Mutating a minibinder against a Methylobacterium XRE-family regulator

The binder covered a patch of strands and loops on a Methylobacterium transcriptional regulator containing an XRE-family HTH domain. Aromatic and aliphatic side chains lay among charged ones there, with helices at one edge. All complexes were modelled, so the structures and binding outcomes below are predictions, not measurements.

Target: MKTSPDRNRALTADIGPSPLGDESSKHYRDAESQGRLGETVSKNLGGRVRDLRKKRGLTLNELSGRSQVSRAFLSAIERSEKSPTLPIIVRIARGLNVSMSALLGVEPAATGVASNRSADQVTFRDPQSGFERTVLSPLREGGGAEIVKHCIPPGQSSGLLPVYPTAVEKHILMQEGELTALIDDQEYKISSGDTLSFMIESSYRLCNEGSVPCVYIVVMVERG

Starting binder: MTKEEQMDKIIKEQFLAMGLTPEEAEELLKGYKEIKKALPDMNPFFIVDYLFMEFKAEKRREER

Modelled complex:
């Protein structure tokens, strides 16, 4: 099995449904320019699309109408002849009315072990600020910690971050660079290898005052 | 497409990649717009974190 990493860039456009079906007239140009799914996920996607479509009693024509993806392209995806980009996959998920995890085959196990290969992780980029966010823990039945990776470019800030309606504990595991946290009128500066843990009890701010990108993993746990 | 529309699509795509259904992602996108209006200097990706934690907390309450 090949496990080539294929990290998706943060997408800047064409995510979400088109109200008028303009995507069909574009002949899927965005698919080729937006990067590709990992090999394992792409290899199995076609079968999952077909199985979910049939379980819902939909013809290819019906799914085409609901997803705004051409019947020919859906057929090619189902036969594993084409690899859709994330925007196309989103439209297929909408047409099937399933979660992305169900469509991509990453359903959480009820009581088991889940692994998430780095090559399959999705990173989003804010084109204005350059912030990046990588999903590490997709939605799981039974709750648990939310785990994400952030990249804050030099000189950028989170802005003022509000408290949650419930008690939330936040843990920051620094990977690269430096992070300045302003919490309860105090400044905490942490760097690669450090951790910072706190309950979110007041508004706070996270800033990169350094000269290199700041990369960290965030673990958030609801305590109430 | 405006910069706002571009960001809306990126935000919705993140919710979908995090496992929400299309209907749930649309609902959270509405919340994103409300928070962005109320806290305009809050970075959009931190708004995603906030809304997802609230969504998970609500789901746990509904399962009781």
């Amino acid at each position: 099995m090949k496990t080539s990493p294929d990290r998706n860039r943060a997408l800047t456009a064409d995510i979400g449904p088109s109200p008028l079906g303009d995507e069909s007239s574009k002949h899927y140009r965005d698919a080729e320019s937006q990067g590709r799914l990992g090999e394992t996920v792409s290899k199995n996607l076609g079968g999952r699309v077909r199985d979910l479509r049939k379980k819902r009693g939909l013809t290819l024509n019906e799914l085409s109408g609901r997803s705004q993806v051409s019947r020919a392209f859906l057929s090619a995806i189902e036969r594993s002849e084409k690899s859709p980009t994330l925007p196309i996959i989103v439209r297929i998920a909408r047409g099937l009315n399933v979660s992305m995890s169900a469509l991509l085959g990453v359903e959480p196990a009820a009581t088991g072990v889940a692994s998430n290969r780095s090559a399959d992780q999705v990173t989003f980029r804010d084109p204005q600020s350059g912030f990046e966010r990588t999903v590490l823990s997709p939605l799981r039945e039974g709750g648990g910690a939310e785990i994400v990776k952030h990249c804050i470019p030099p000189g950028q800030s989170s802005g003022l971050l509000p408290v949650y309606p419930t008690a939330v504990e936040k843990h920051i595991l620094m990977q690269e660079g430096e992070l300045t946290a302003l919490i309860d009128d105090q400044e905490y500066k942490i760097s690669s290898g450090d951790t910072l843990s706190f309950m979110i009890e007041s508004s706070y701010r996270l800033c990169n005052e350094g000269s290199v990108p700041c990369v960290y993993i965030v673990v958030m746990v609801e305590r109430g | 497409m405006t910069k706002e529309e571009q960001m809306d699509k990126i935000i919705k795509e993140q919710f979908l990649a995090m496992g929400l259904t299309p209907e749930e992602a649309e609902e959270l996108l509405k919340g994103y717009k409300e928070i962005k209006k109320a806290l305009p200097d809050m970075n959009p990706f931190f708004i995603v974190d906030y809304l997802f934690m609230e969504f998970k907390a609500e789901k746990r309450r509904e399962e009781r």

The binder had 64 residues. Its first helix lay over target F124, a loop passed target L161 and P162, and its third helix ran from target F131 to E222. Each step mutated the parent sequence, the best design so far, and was compared with it.

Step 1. Predicted affinity after K9L, I10Q, F52R and R60N was sharply reduced. No reliable binding pose emerged. In the parent, binder I10 had packed against target F124 and P127, F52 against target L139 and E146, and R60 had formed a salt bridge with target E222, while K9 only grazed the surface. The damage could not be assigned to any one mutation.

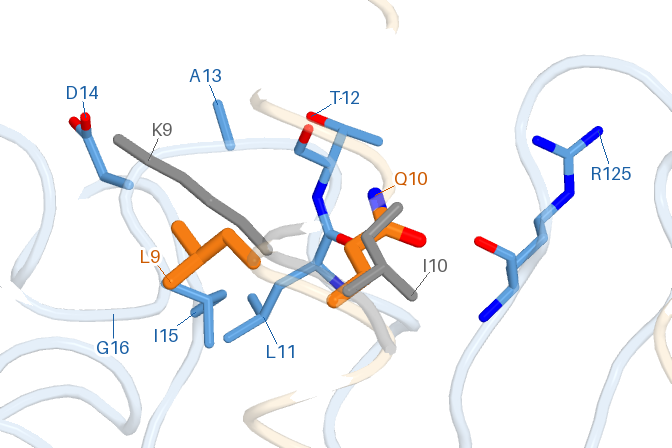
I10Q and K9L laid onto the parent's pose near target A13, D14 and R125, with old side chains gray, new ones orange and target residues blue. Only one of the repeated predictions is pictured each time, with dashes for its possible hydrogen bonds; the description keeps to bonds found in a majority of the models.

Step 2. For K9Q, the computed call was no real difference. The lysine in helix 1 had brushed target A13 and D14, and glutamine brushed only A13. The charge seemed dispensable at this peripheral site. The parent was kept.

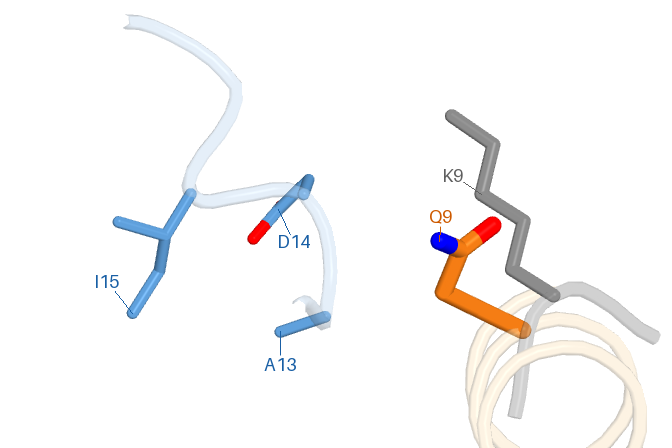
K9Q near target A13, D14 and I15.

Step 3. Introducing F45M gave a steep decline in predicted binding. The phenylalanine in helix 3 had nestled among target F124, R125, D126, F131, E132 and R133. The mutant adopted a different pose, with methionine against target E146, Y164, V168 and M220. A flexible hydrophobic chain apparently could not replace the flat ring as an anchor.

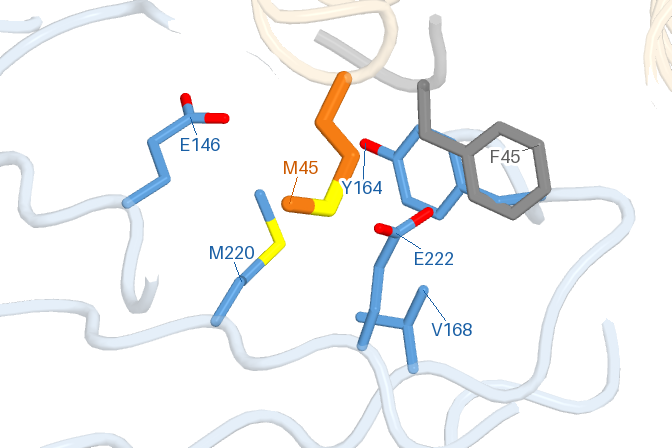
F45M, with the old binder laid onto the new pose, near target E146, Y164, V168 and M220.

Step 4. Modelled affinity after F52S fell a long way, and the binder had no dependable placement. The ring had covered target L139 and E146 from helix 3. Serine was probably too small and polar to do so, and may also have weakened the helix.

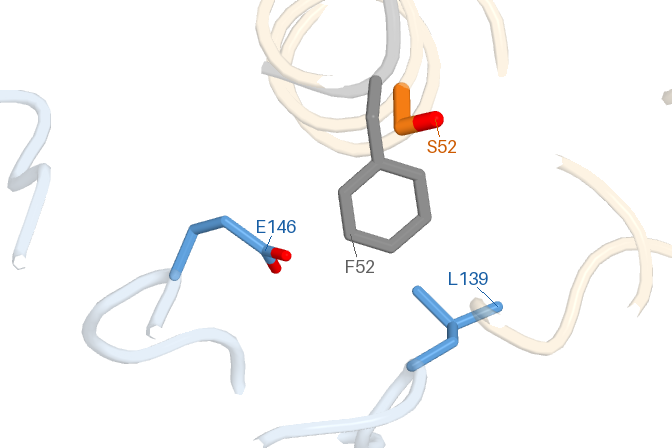
F52S laid onto the parent's pose beside target L139 and E146.

Step 5. E26D drew a prediction of essentially no difference. Neither acid at this helix 2 position made lasting contact with the target, consistent with a tolerant site. The parent stayed.

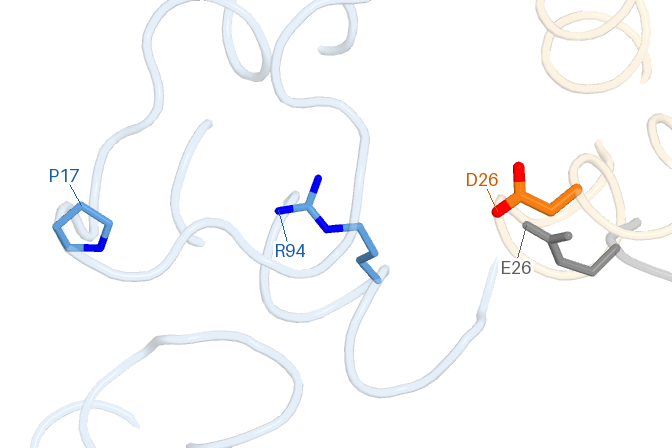
E26D with target P17 and R94.

Step 6. Combining M18K, F52Y, M53L and R61K brought a large drop in expected binding. The pose shifted. Binder M18 had packed on target R133 and V135; lysine put its positive charge near R133, though it paired with target E146. Y52 lost the phenylalanine's contacts, and L53 reached only target Y164 and P165, where methionine had spanned E146, Y164, V168, M220 and E222. Position 61 had contributed little. New contacts between the binder loop and target L160 did not compensate.

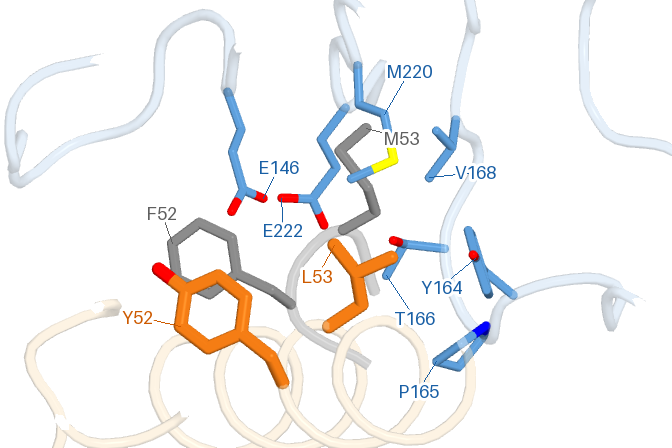
M53L and F52Y near target E146, Y164, P165 and M220.

Step 7. Predicted affinity after K56L was greatly reduced, with no credible pose. This helix 3 lysine had formed a salt bridge with target E146 and a hydrogen bond to the backbone of target G144. Leucine could make neither, which likely explained the loss.

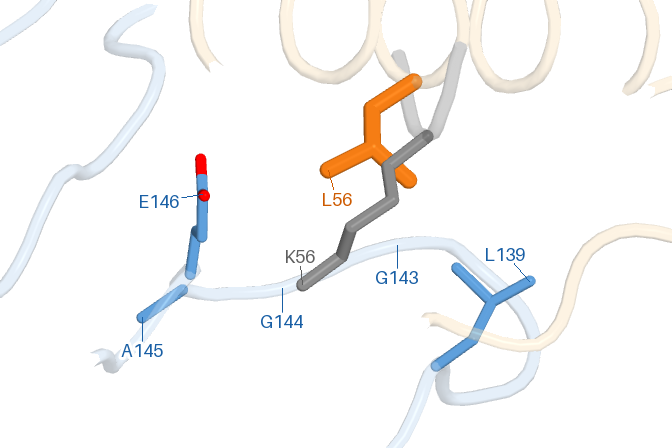
K56L beside target G143, G144 and E146.

Step 8. For K9R, E13Y, Q14I and F45K, the computed call was far worse. The complex could not be modelled with confidence. Binder E13 and Q14 had rested on target F124, and Q14 had hydrogen-bonded to target R133. Replacing the F45 ring with a positive charge beside that arginine was a plausible culprit, given step 3, but was not tested alone.

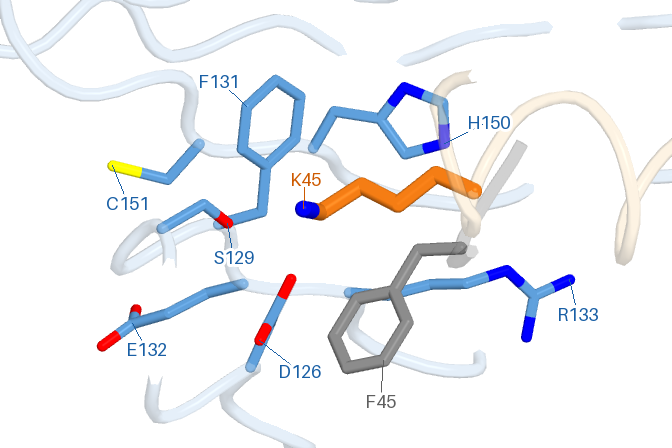
F45K laid onto the parent's pose among target D126, F131, E132 and R133.

Step 9. Introducing I10M produced no appreciable shift in predicted binding. Methionine kept the contact with target F124 and traded P127 for R125, while binder Y50 gained a hydrogen bond to the backbone of target V163. Either hydrophobic side chain seemed adequate, and the parent was retained.

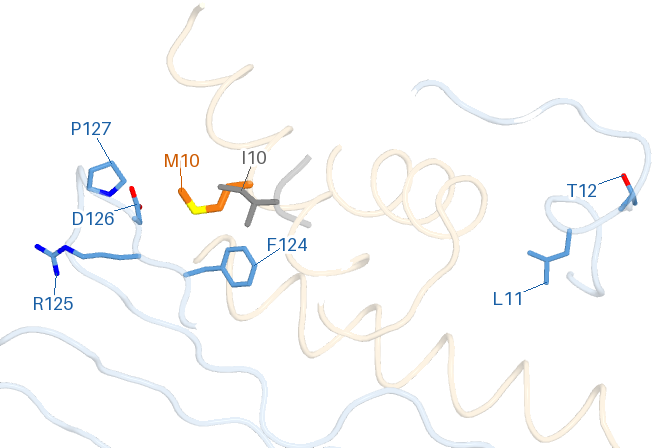
I10M near target F124, R125 and P127.

Step 10. Modelled affinity after F46P was reduced. Phenylalanine had contacted target F131, H150, S158, L161 and L206, whereas proline kept only F131 and L161. Further along helix 3, binder F52 and F55 left target L139. Proline restricts the backbone and lacks an amide hydrogen, so it may have disturbed how the helix sat.

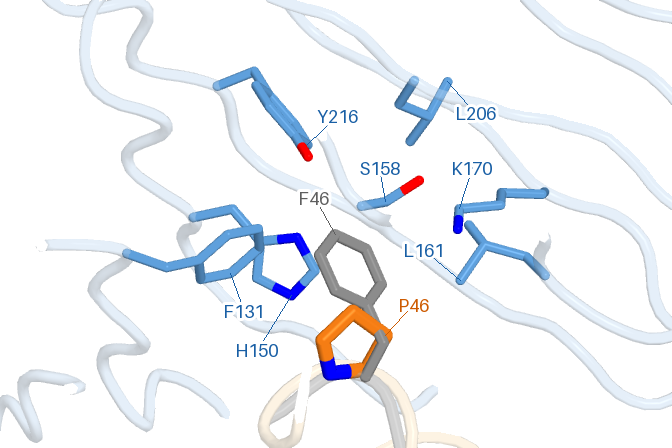
F46P among target F131, H150, L161 and L206.

Step 11. K3S, Q14W, D41Q and A57H together were predicted to be much worse. No trustworthy pose remained. Binder K3, D41 and A57 had made only glancing contacts, while Q14 had lain against target F124 and R133. Tryptophan may have been too bulky there, although the other mutations could have contributed.

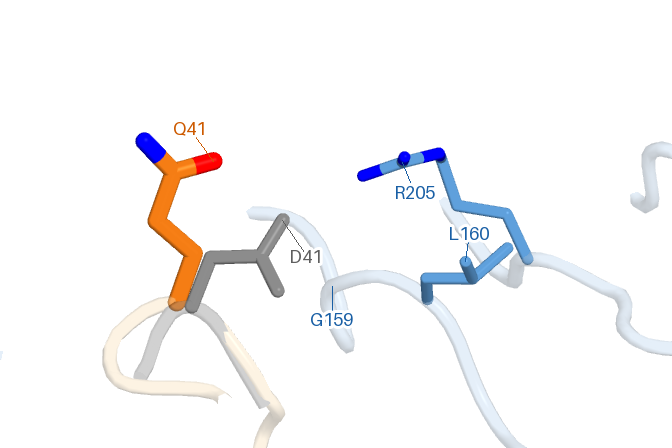
D41Q laid onto the parent's pose near target G159, L160 and R205.

Step 12. With M42R came a severe decline in computed binding. The model gave no settled pose. The loop methionine had packed against target L161 and P162, a nonpolar surface presumably ill suited to a charged arginine.

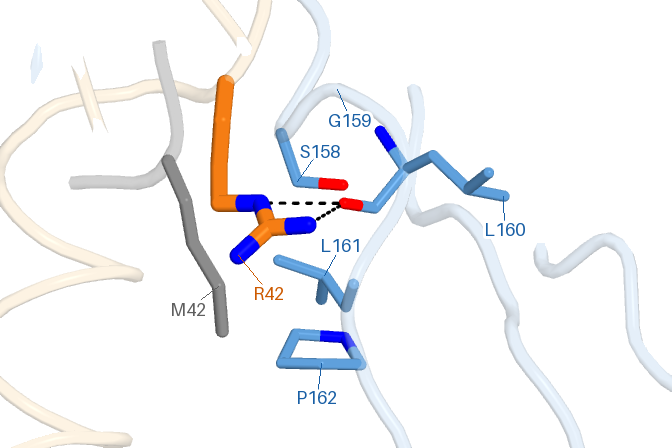
M42R beside target L160, L161 and P162.

Step 13. Predicted affinity after A17Y was improved. Alanine in helix 1 had touched only target F124, while tyrosine also reached target L86 and V122. The ring appeared to cover enough unused hydrophobic surface to outweigh binder F52 and F55 losing contact with target L139. This mutant became the parent sequence.

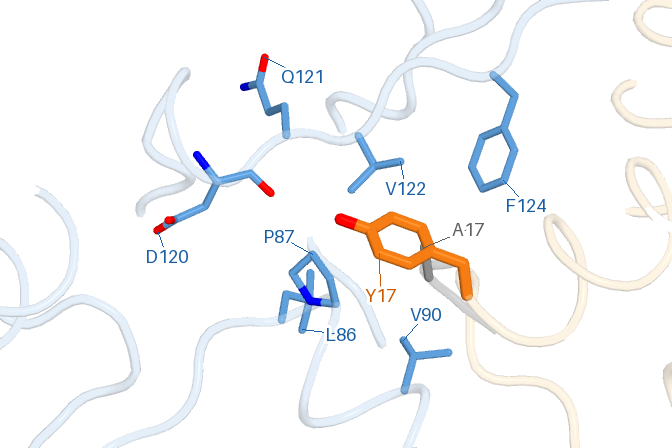
A17Y near target L86, V122 and F124.

Step 14. For Q14M, the modelled call was about the same. Methionine still lay on target F124 and exchanged the hydrogen bond to target R133 for packing against it. The two interactions seemed roughly interchangeable, and the A17Y parent was kept.

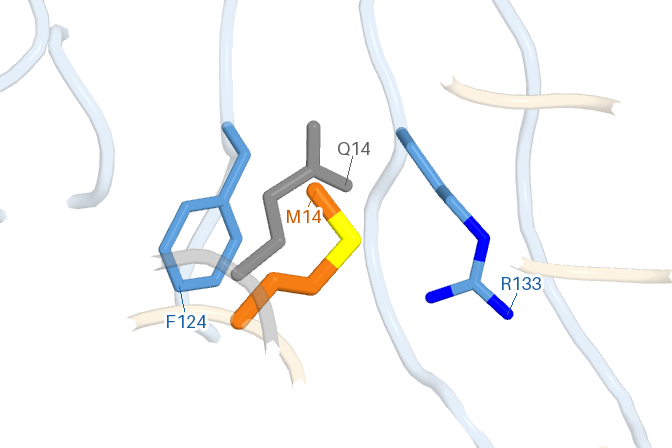
Q14M beside target F124 and R133.

Step 15. Introducing K9Q, E13A, Q14M and F46Y gave an improvement in predicted binding. The pose shifted, bringing binder Q9 onto target P87 and A13 onto target L86, where their predecessors had made little or no contact. M14 packed on target F124 and R133. Y46 kept most of the phenylalanine's neighbours, left target L206 and added a hydrogen bond to target Y216. Binder Y17 reached target L104, while N43 lost its hydrogen bond to target S129. K9Q and Q14M had each been neutral alone, but the gain could not be credited to any single mutation. All four entered the parent sequence.

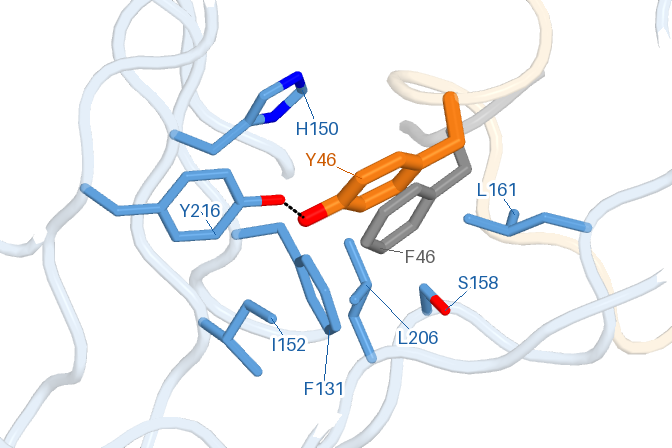
F46Y among target F131, H150, L161 and Y216.

Step 16. Expected affinity after M53L was heavily reduced. As in step 6, leucine touched only target Y164 and P165, giving up E146, V168, M220 and E222. The pose moved, and in helix 1 binder M14, L16 and Y17 lost target R133, V90 and L139, respectively. Methionine's longer, unbranched chain probably reached where leucine could not.

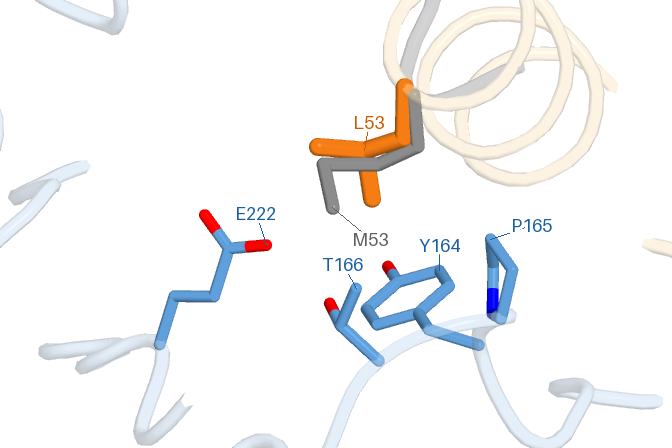
M53L, with the old binder laid onto the new pose, near target Y164, P165 and E222.

Step 17. For Y46G, the prediction was little difference. Glycine gave up the ring's packing and the hydrogen bond to target Y216, and the pose shifted. Binder I10 gained target F124, Y17 gained target V135, and D41 formed a backbone hydrogen bond with target L160, while M14 and M18 lost contacts. This rearrangement may have compensated. It also suggested that proline's backbone effects, more than the missing ring, had mattered in step 10. The parent was kept.

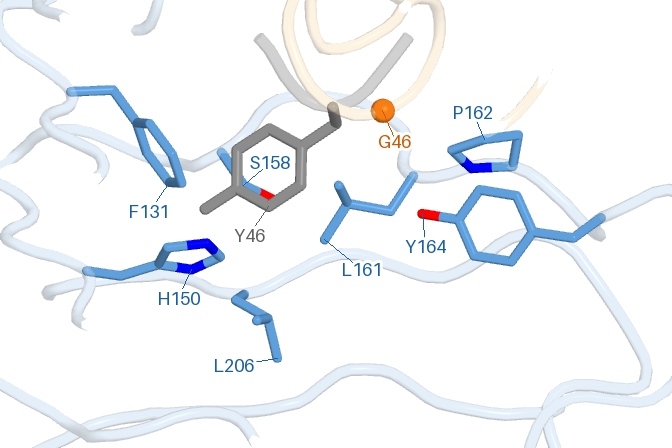
Y46G near target F131, H150, L161 and P162.

The best design came from step 15 and carried K9Q, E13A, Q14M, A17Y and F46Y. It had a confidently modelled interface and was predicted to bind far better than the starting design.

Final binder: MTKEEQMDQIIKAMFLYMGLTPEEAEELLKGYKEIKKALPDMNPFYIVDYLFMEFKAEKRREER

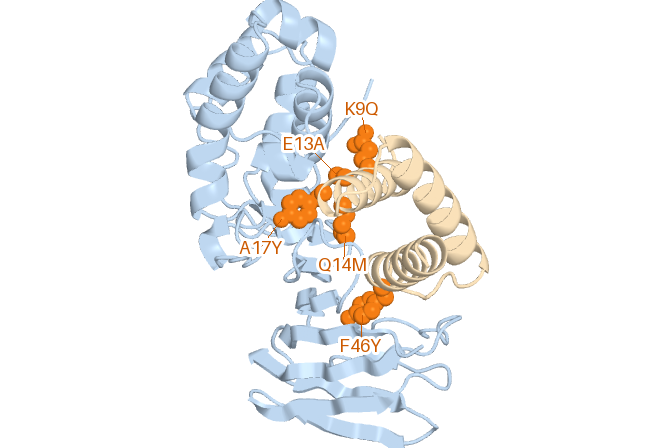
The final complex, with the target pale blue, the binder pale orange and side chains that differ from the start as orange spheres.

On this target, the predictions favored a phenylalanine at binder position 45 against target F124, F131 and R133, and a long methionine at 53 reaching target V168 and M220. They also favored nonpolar packing from binder M42 onto target L161 and P162, a ring at 52 and a lysine at 56 beside target E146, and a tyrosine at 17 over target V122 and F124. The salt bridges from binder D49 to target R133 and from R60 to target E222 were present in both the starting and final designs but were never tested alone.

Binder positions 9, 10, 14 and 26 tolerated the modest single changes tried, and 46 accepted even glycine. The predictions argued against methionine at 45, leucine at 53 or 56, serine at 52, arginine at 42 and proline at 46.